# Substitutions in a minibinder against a SEC7 domain-containing protein

The target is a SEC7 domain-containing protein from Percomorphaceae.

Target sequence: LLLKTENINLKLPDDLSPEEKKELETIRRRKEELLQDIQRLKDEIAEVTSEIENLGQSEERKSMQRSKQMAVGRKKFNMDPKKGIRFLIDSGLLKNTSDDIARFLYKGEGLNKTAIGDYLGER

Starting binder sequence: STWEAFIRLIERARRQGDKEEALNEAFFLLEFLLLGNPGSDDGKRRKRRRIRQLLRIVEEVRNQ

Modelled complex:
């Protein structure tokens, strides 16, 4: 609203009425408040976004570790069924109950059929 | 025991009227028993008993 002139010493025109000066100051004050609110919201959004990314990365890392442990457990089971079952239980991937062990053996991918038979024959 | 848990899976399928699933589960167990090689006389007797049990279950399911 002010003139963009070479007169750099003037912030406000001298010819404004008192009412116009008051209105300009009110507008300036509201503008500053809105900019501060916008910045605060931007900061909050950035913090929440960072927390969401960290949670997603943590969950992905946990899922990858569980997959790796399951693969190790299957390999151990195929070499020595009792040690494989113990490893899976100790790793939290298998509950130490006959029902959960049976489900694992029945639906277990990558399990050697001879190893399953050997496990059943021992118990 | 794990064996008893397998039998419960078959019985659950039978109670649900799912003959195909009960037969699939029984043949699944039979395959693993036939591939297993028990080293003791007790293990051999247990294997034969379990095979007979599964064959009886298969016959019962097929006759229903």
């Amino acid at each position: 609203l002010l003139l963009k002139t070479e007169n750099i010493n003037l912030k406000l025109p001298d010819d404004l009425s008192p009412e116009e000066k008051k209105e300009l100051e009110t507008i300036r004050r509201r503008k500053e408040e809105l900019l501060q609110d916008i910045q605060r919201l931007k900061d909050e959004i950035a913090e929440v976004t960072s927390e969401i990314e960290n949670l997603g990365q943590s969950e992905e890392r946990k899922s990858m570790q569980r997959s790796k442990q399951m693969a190790v457990g299957r390999k151990k089971f195929n070499m020595d069924p009792k040690k494989g079952i113990r490893f899976l239980i100790d790793s939290g991937l298998l509950k130490n109950t006959s029902d959960d062990i049976a489900r694992f053996l029945y639906k277990g991918e990558g399990l050697n059929k001879t190893a399953i038979g050997d496990y059943l024959g021992e118990r | 025991s794990t064996w008893e848990a397998f039998i419960r899976l078959i019985e659950r399928a039978r109670r649900q009227g799912d003959k195909e699933e009960a037969l699939n589960e029984a043949f699944f167990l039979l395959e693993f028993l036939l591939l297993g090689n028990p080293g003791s006389d007790d293990g051999k007797r247990r294997k034969r008993r379990r095979i007979r049990q599964l064959l009886r279950i298969v016959e019962e399911v097929r006759n229903q």

All structures and effects on binding are computed from a model's assessment of the interface, not measured.

## 1. T2W, F6W, R8L

With T2W, F6W and R8L in binder helix 1, predicted binding is weaker than for the start, which remains the parent sequence. The substitutions add two bulky rings and remove a positive charge. Neither binder is placed reliably on the target, so contacts cannot explain the difference.

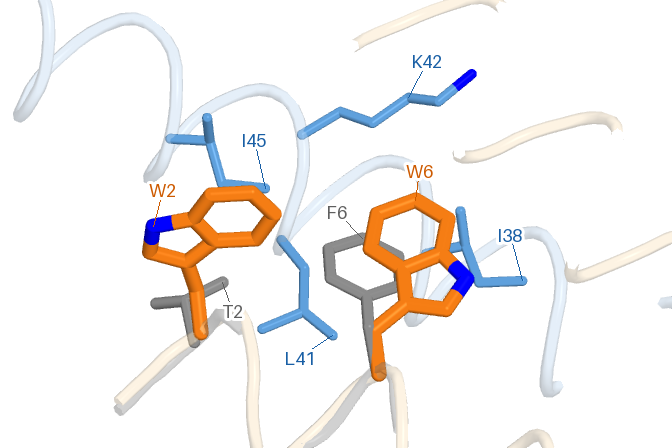
F6W and T2W near target I38, L41, K42 and I45, with the old binder laid onto the new pose (old side chains gray, new ones orange, target residues blue). These views use one predicted model apiece and draw its polar contacts as dashes; a bond that most other predictions lack is treated as absent in the text.

## 2. G36H

G36H, in the loop after binder helix 2, ranks higher and becomes the parent sequence. The binder now adopts a defined position, with H36 lying against target G117, D118 and G121 and hydrogen bonding to D118. The two glycines probably leave room for a flat ring to approach the target helix while a ring nitrogen engages the aspartate.

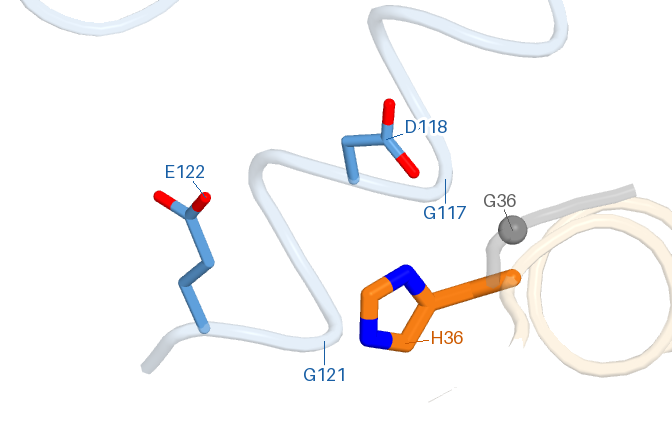
G36H with target G117, D118, G121 and E122.

## 3. A5S, H36L

Combining A5S in helix 1 with H36L in the loop is predicted to be severely damaging. In the parent sequence, A5 rests against target S98 and D99, and H36 bonds to target D118. The variant has no dependable placement. Leucine's inability to form that hydrogen bond is a plausible cause, although the serine may contribute.

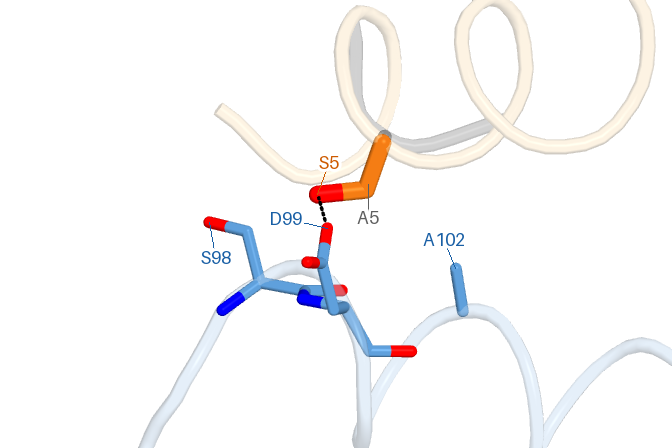
A5S with target S98, D99 and A102.

## 4. A5H, F6V, N24M

The variant carrying A5H and F6V in helix 1 and N24M in helix 2 ranks far lower, and its position becomes uncertain. Beforehand, A5 meets target S98 and D99, N24 only grazes target Y106, and F6 sits among target A102, L105, Y106 and L120. Valine may be too small for that hydrophobic patch, but its effect is not isolated.

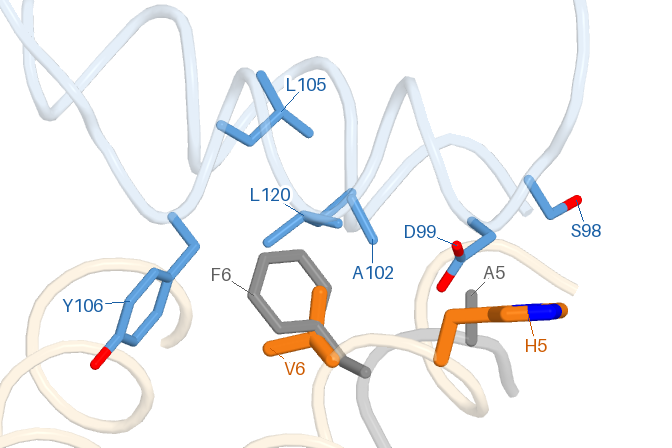
F6V and A5H with target S98, D99, A102, L105, Y106 and L120.

## 5. L35Y, H36S, R50D

Together, L35Y, H36S and R50D make the design much less likely to bind, by the model. In the parent sequence, L35 in helix 2 leans on target K113, H36 covers the target glycines, and R50 in helix 3 hydrogen bonds to the backbone of target L120 and R123. No reliable complex emerges for the variant, possibly because serine covers little surface and aspartate cannot donate hydrogen bonds as arginine does.

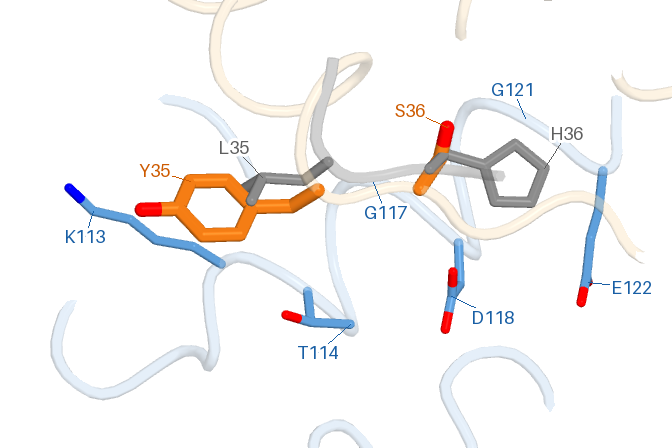
H36S and L35Y with target K113, T114, G117, D118 and G121.

## 6. R50K

R50K alone gives weaker predicted binding. The arginine's bonds to the backbone of target L120 and R123 give way to an uncertain placement of the whole binder. Since lysine keeps the positive charge, this site appears to depend on arginine's reach or its several hydrogen bond donors.

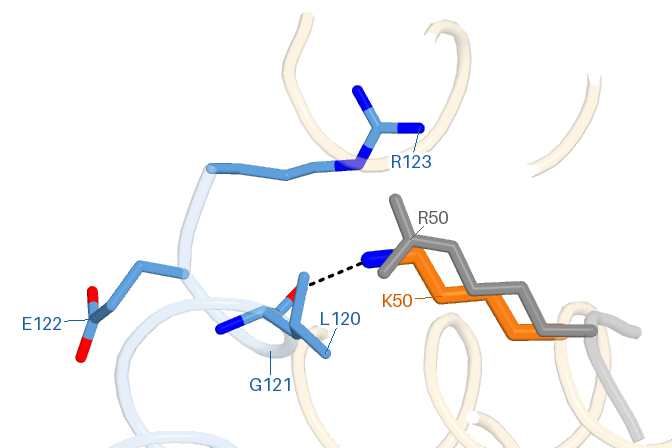
R50K with target L120, G121, E122 and R123.

## 7. R46E

The R46E variant, altered in helix 3, is expected to be a weaker binder. R46 hydrogen bonds to the backbone of target G121, whereas with glutamate the model cannot settle on a binding mode. Carbonyls at the end of a target helix generally suit a positive donor, which may explain the cost of reversing the charge.

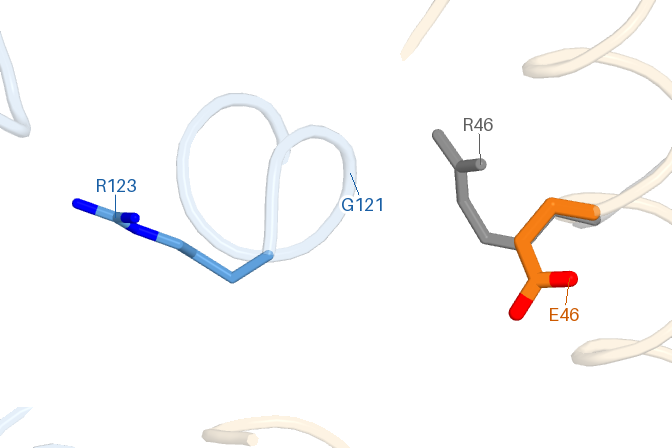
R46E with target G121 and R123.

## 8. E21W, R50F

When E21W in helix 2 accompanies R50F in helix 3, predicted binding is much weaker. The original side chains both form hydrogen bonds, E21 to target Y106 and R50 to the target backbone. Exchanging both for aromatic groups probably removes these links, and the variant is not docked with confidence.

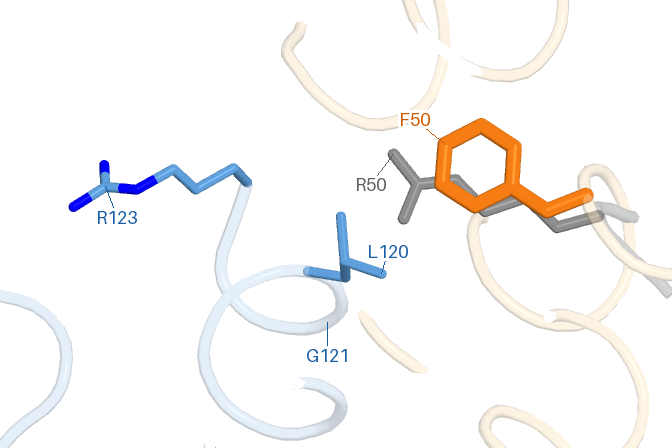
R50F near target L120, G121 and R123, with the variant laid onto the earlier design's pose.

## 9. A5Y

A5Y is predicted to be tolerated, ranking about level with the parent sequence, and is not carried forward. Alanine contacts target S98 and D99, while tyrosine reaches D99, A102 and R103. Elsewhere, binder F32 gains contact with target G117, but binder T2 and F6 lose target Y119 and L105, respectively, and binder R8 loses its hydrogen bond to target S98. The position has room for a large ring, though gains and losses seem to cancel.

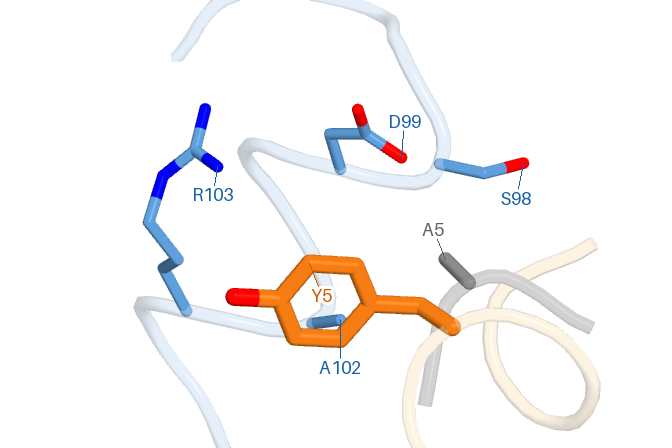
A5Y with target S98, D99, A102 and R103.

## 10. L9G, F32R, H36E

Introducing L9G, F32R and H36E yields a variant that ranks far lower and lacks a trustworthy placement. In the parent sequence, L9 in helix 1 brushes target A102, F32 in helix 2 covers target K113, I116 and L120, and H36 bonds to target D118. Any of the three could be responsible: glycine can destabilize a helix, and the new arginine and glutamate may be repelled by target K113 and D118, respectively.

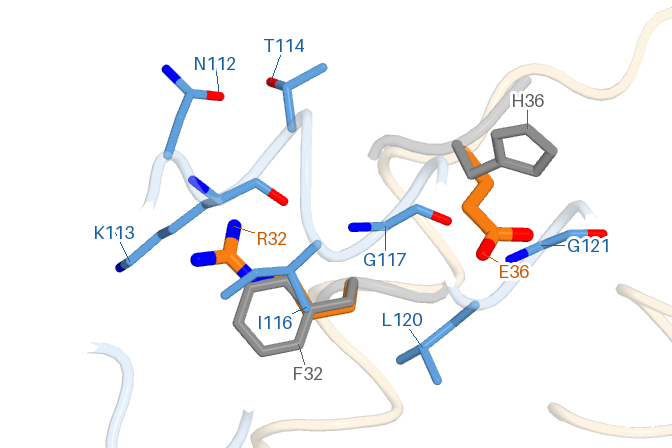
H36E and F32R near target K113, I116, G117, L120 and G121, with the variant laid onto the earlier design's pose.

## 11. L9M, E25I

With L9M in helix 1 and E25I in helix 2, predicted binding is much stronger, and both enter the parent sequence. Where L9 hardly reaches target A102, M9 lies against both A102 and Y106. I25 contacts target Y106, as the glutamate did, but without a charge. The pair probably gives this tyrosine a more hydrophobic surround, although their separate shares are unknown.

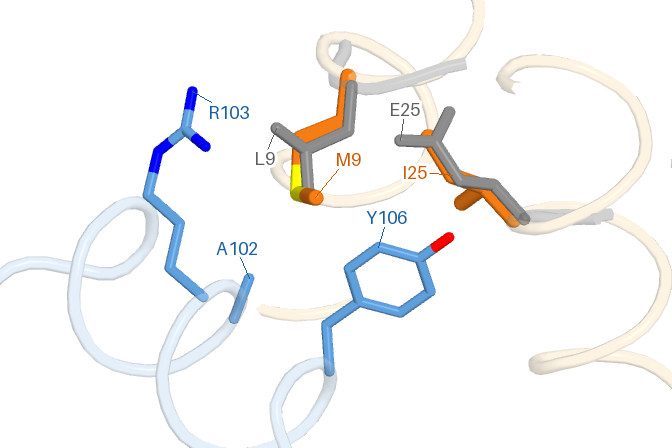
L9M and E25I with target A102, R103 and Y106.

## 12. I25Q

I25Q ranks lower than the new parent sequence. Both side chains contact target Y106, so the partner alone does not explain the drop. A likely reading is that the aromatic ring favors a nonpolar neighbor here, even over an uncharged polar one.

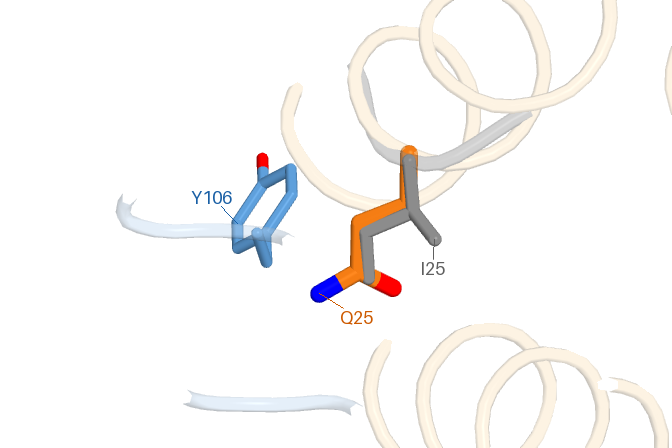
I25Q with target Y106.

## 13. S1P, R46L

S1P at the binder's N terminus, paired with R46L, is predicted to be damaging. Proline keeps serine's marginal contact with target S98 and also skims R123, while binder M9 gains target R103. Leucine, however, loses the bond to the backbone of target G121 and finds no lasting partner. That loss is the likelier cause, in line with R46E.

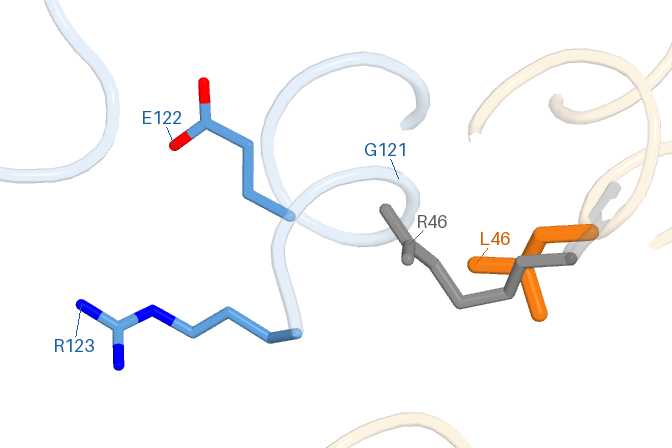
R46L with target G121, E122 and R123.

## 14. A5N, E21V

The A5N and E21V variant is much less likely to bind, by the model. N5 keeps alanine's contacts with target S98 and D99, adds A102 and hydrogen bonds to D99. In contrast, V21 gives up glutamate's contact and hydrogen bond with target Y106. Binder T2, F6 and R8 also lose their links to target Y119, L105 and S98, respectively. Those three losses accompany the tolerated A5Y too, which points toward E21V without proving it responsible.

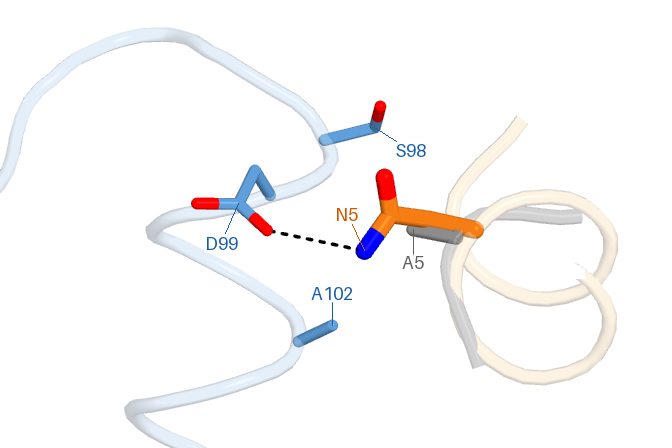
A5N with target S98, D99 and A102.

## 15. T2V, F28W, F32T

T2V in helix 1, with F28W and F32T in helix 2, is expected to give a stronger binder, and all three join the parent sequence. Position 2 keeps target A102 and L120 and trades Y119 for S98 and I101. W28 retains the phenylalanine's contacts with target L105 and Y106 and extends to I116, while the smaller T32 keeps target I116 but releases K113. Binder L35 gains target T114, and binder E31 stops packing against target K113, though a salt bridge links them. A closer hydrophobic fit may underlie the gain, which belongs to the three as a set.

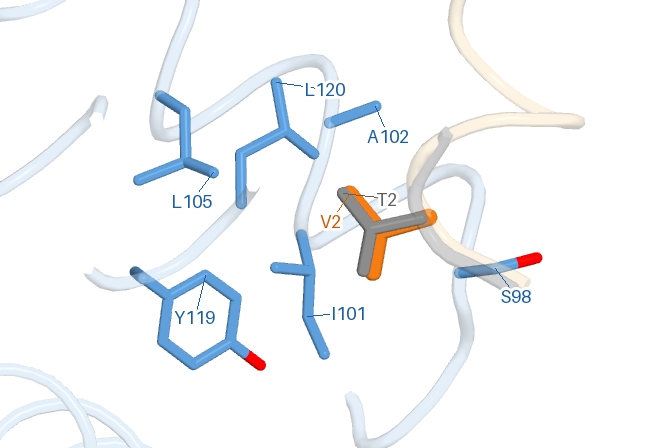
T2V with target S98, I101, A102, Y119 and L120.

## 16. M9T, H36N, R50T

After M9T, H36N and R50T, the design ranks far lower. T9 loses the methionine's contacts with target A102 and Y106. N36 still meets target G117 and bonds to D118 but no longer covers G121 or E122, and T50 contacts and bonds to target R123 without the bond to L120. Binder W3 and L33 gain target R123 and L120, respectively, while binder V2 loses target L120 and the hydrogen bonds from binder E21 and R46 disappear. The shorter side chains seem unable to maintain the wider interface.

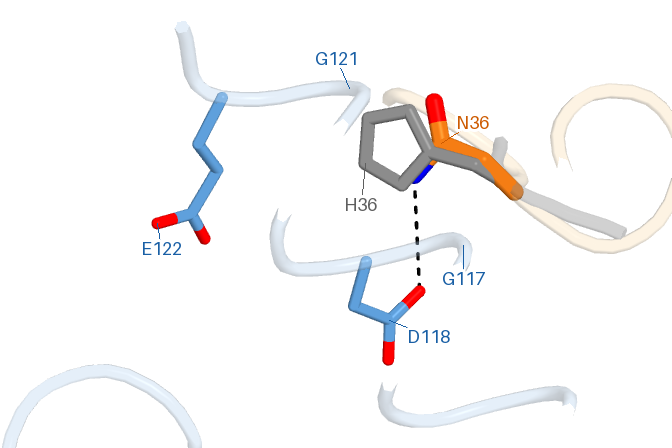
H36N with target G117, D118, G121 and E122.

## What the predictions favor

Variant 15 ranks highest overall, with far stronger predicted binding than the start and a confidently modelled interface. It carries T2V, L9M, E25I, F28W, F32T and G36H.

Final binder sequence: SVWEAFIRMIERARRQGDKEEALNIAFWLLETLLLHNPGSDDGKRRKRRRIRQLLRIVEEVRNQ

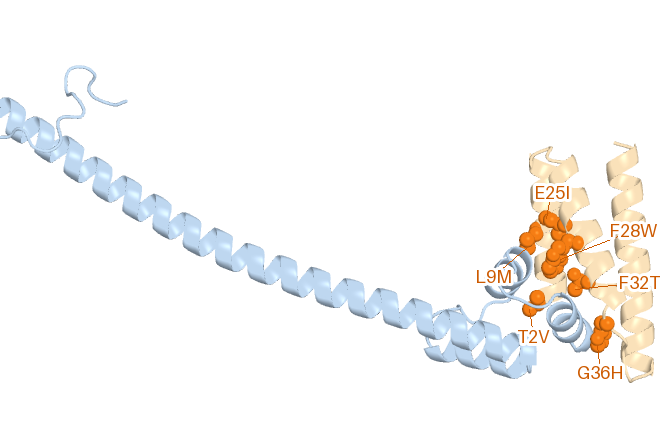
The whole final complex, with the target pale blue, the binder pale orange and side chains that differ from the start as orange spheres.

The predictions favor nonpolar coverage of target A102, L105, Y106, I116 and L120, supplied by binder V2, W3, F6, M9, I25 and W28, with the small T32 alongside. Target Y106 appears central, taking several hydrophobic neighbors and a hydrogen bond from binder E21. Binder R8 and E31 add salt bridges to target D99 and K113, although neither is tested alone.

Toward the target's C terminus, the model prefers histidine at binder position 36, against the target glycines and D118, and arginines at binder positions 46 and 50 to bond with the target backbone. Binder position 5 accepts alanine or tyrosine.

Single substitutions argue against glutamine at binder position 25, glycine at 36, glutamate at 46 and even lysine at 50. With less certainty, the combined variants argue against shrinking F6 or M9, replacing H36, or making E21, R46 or R50 hydrophobic.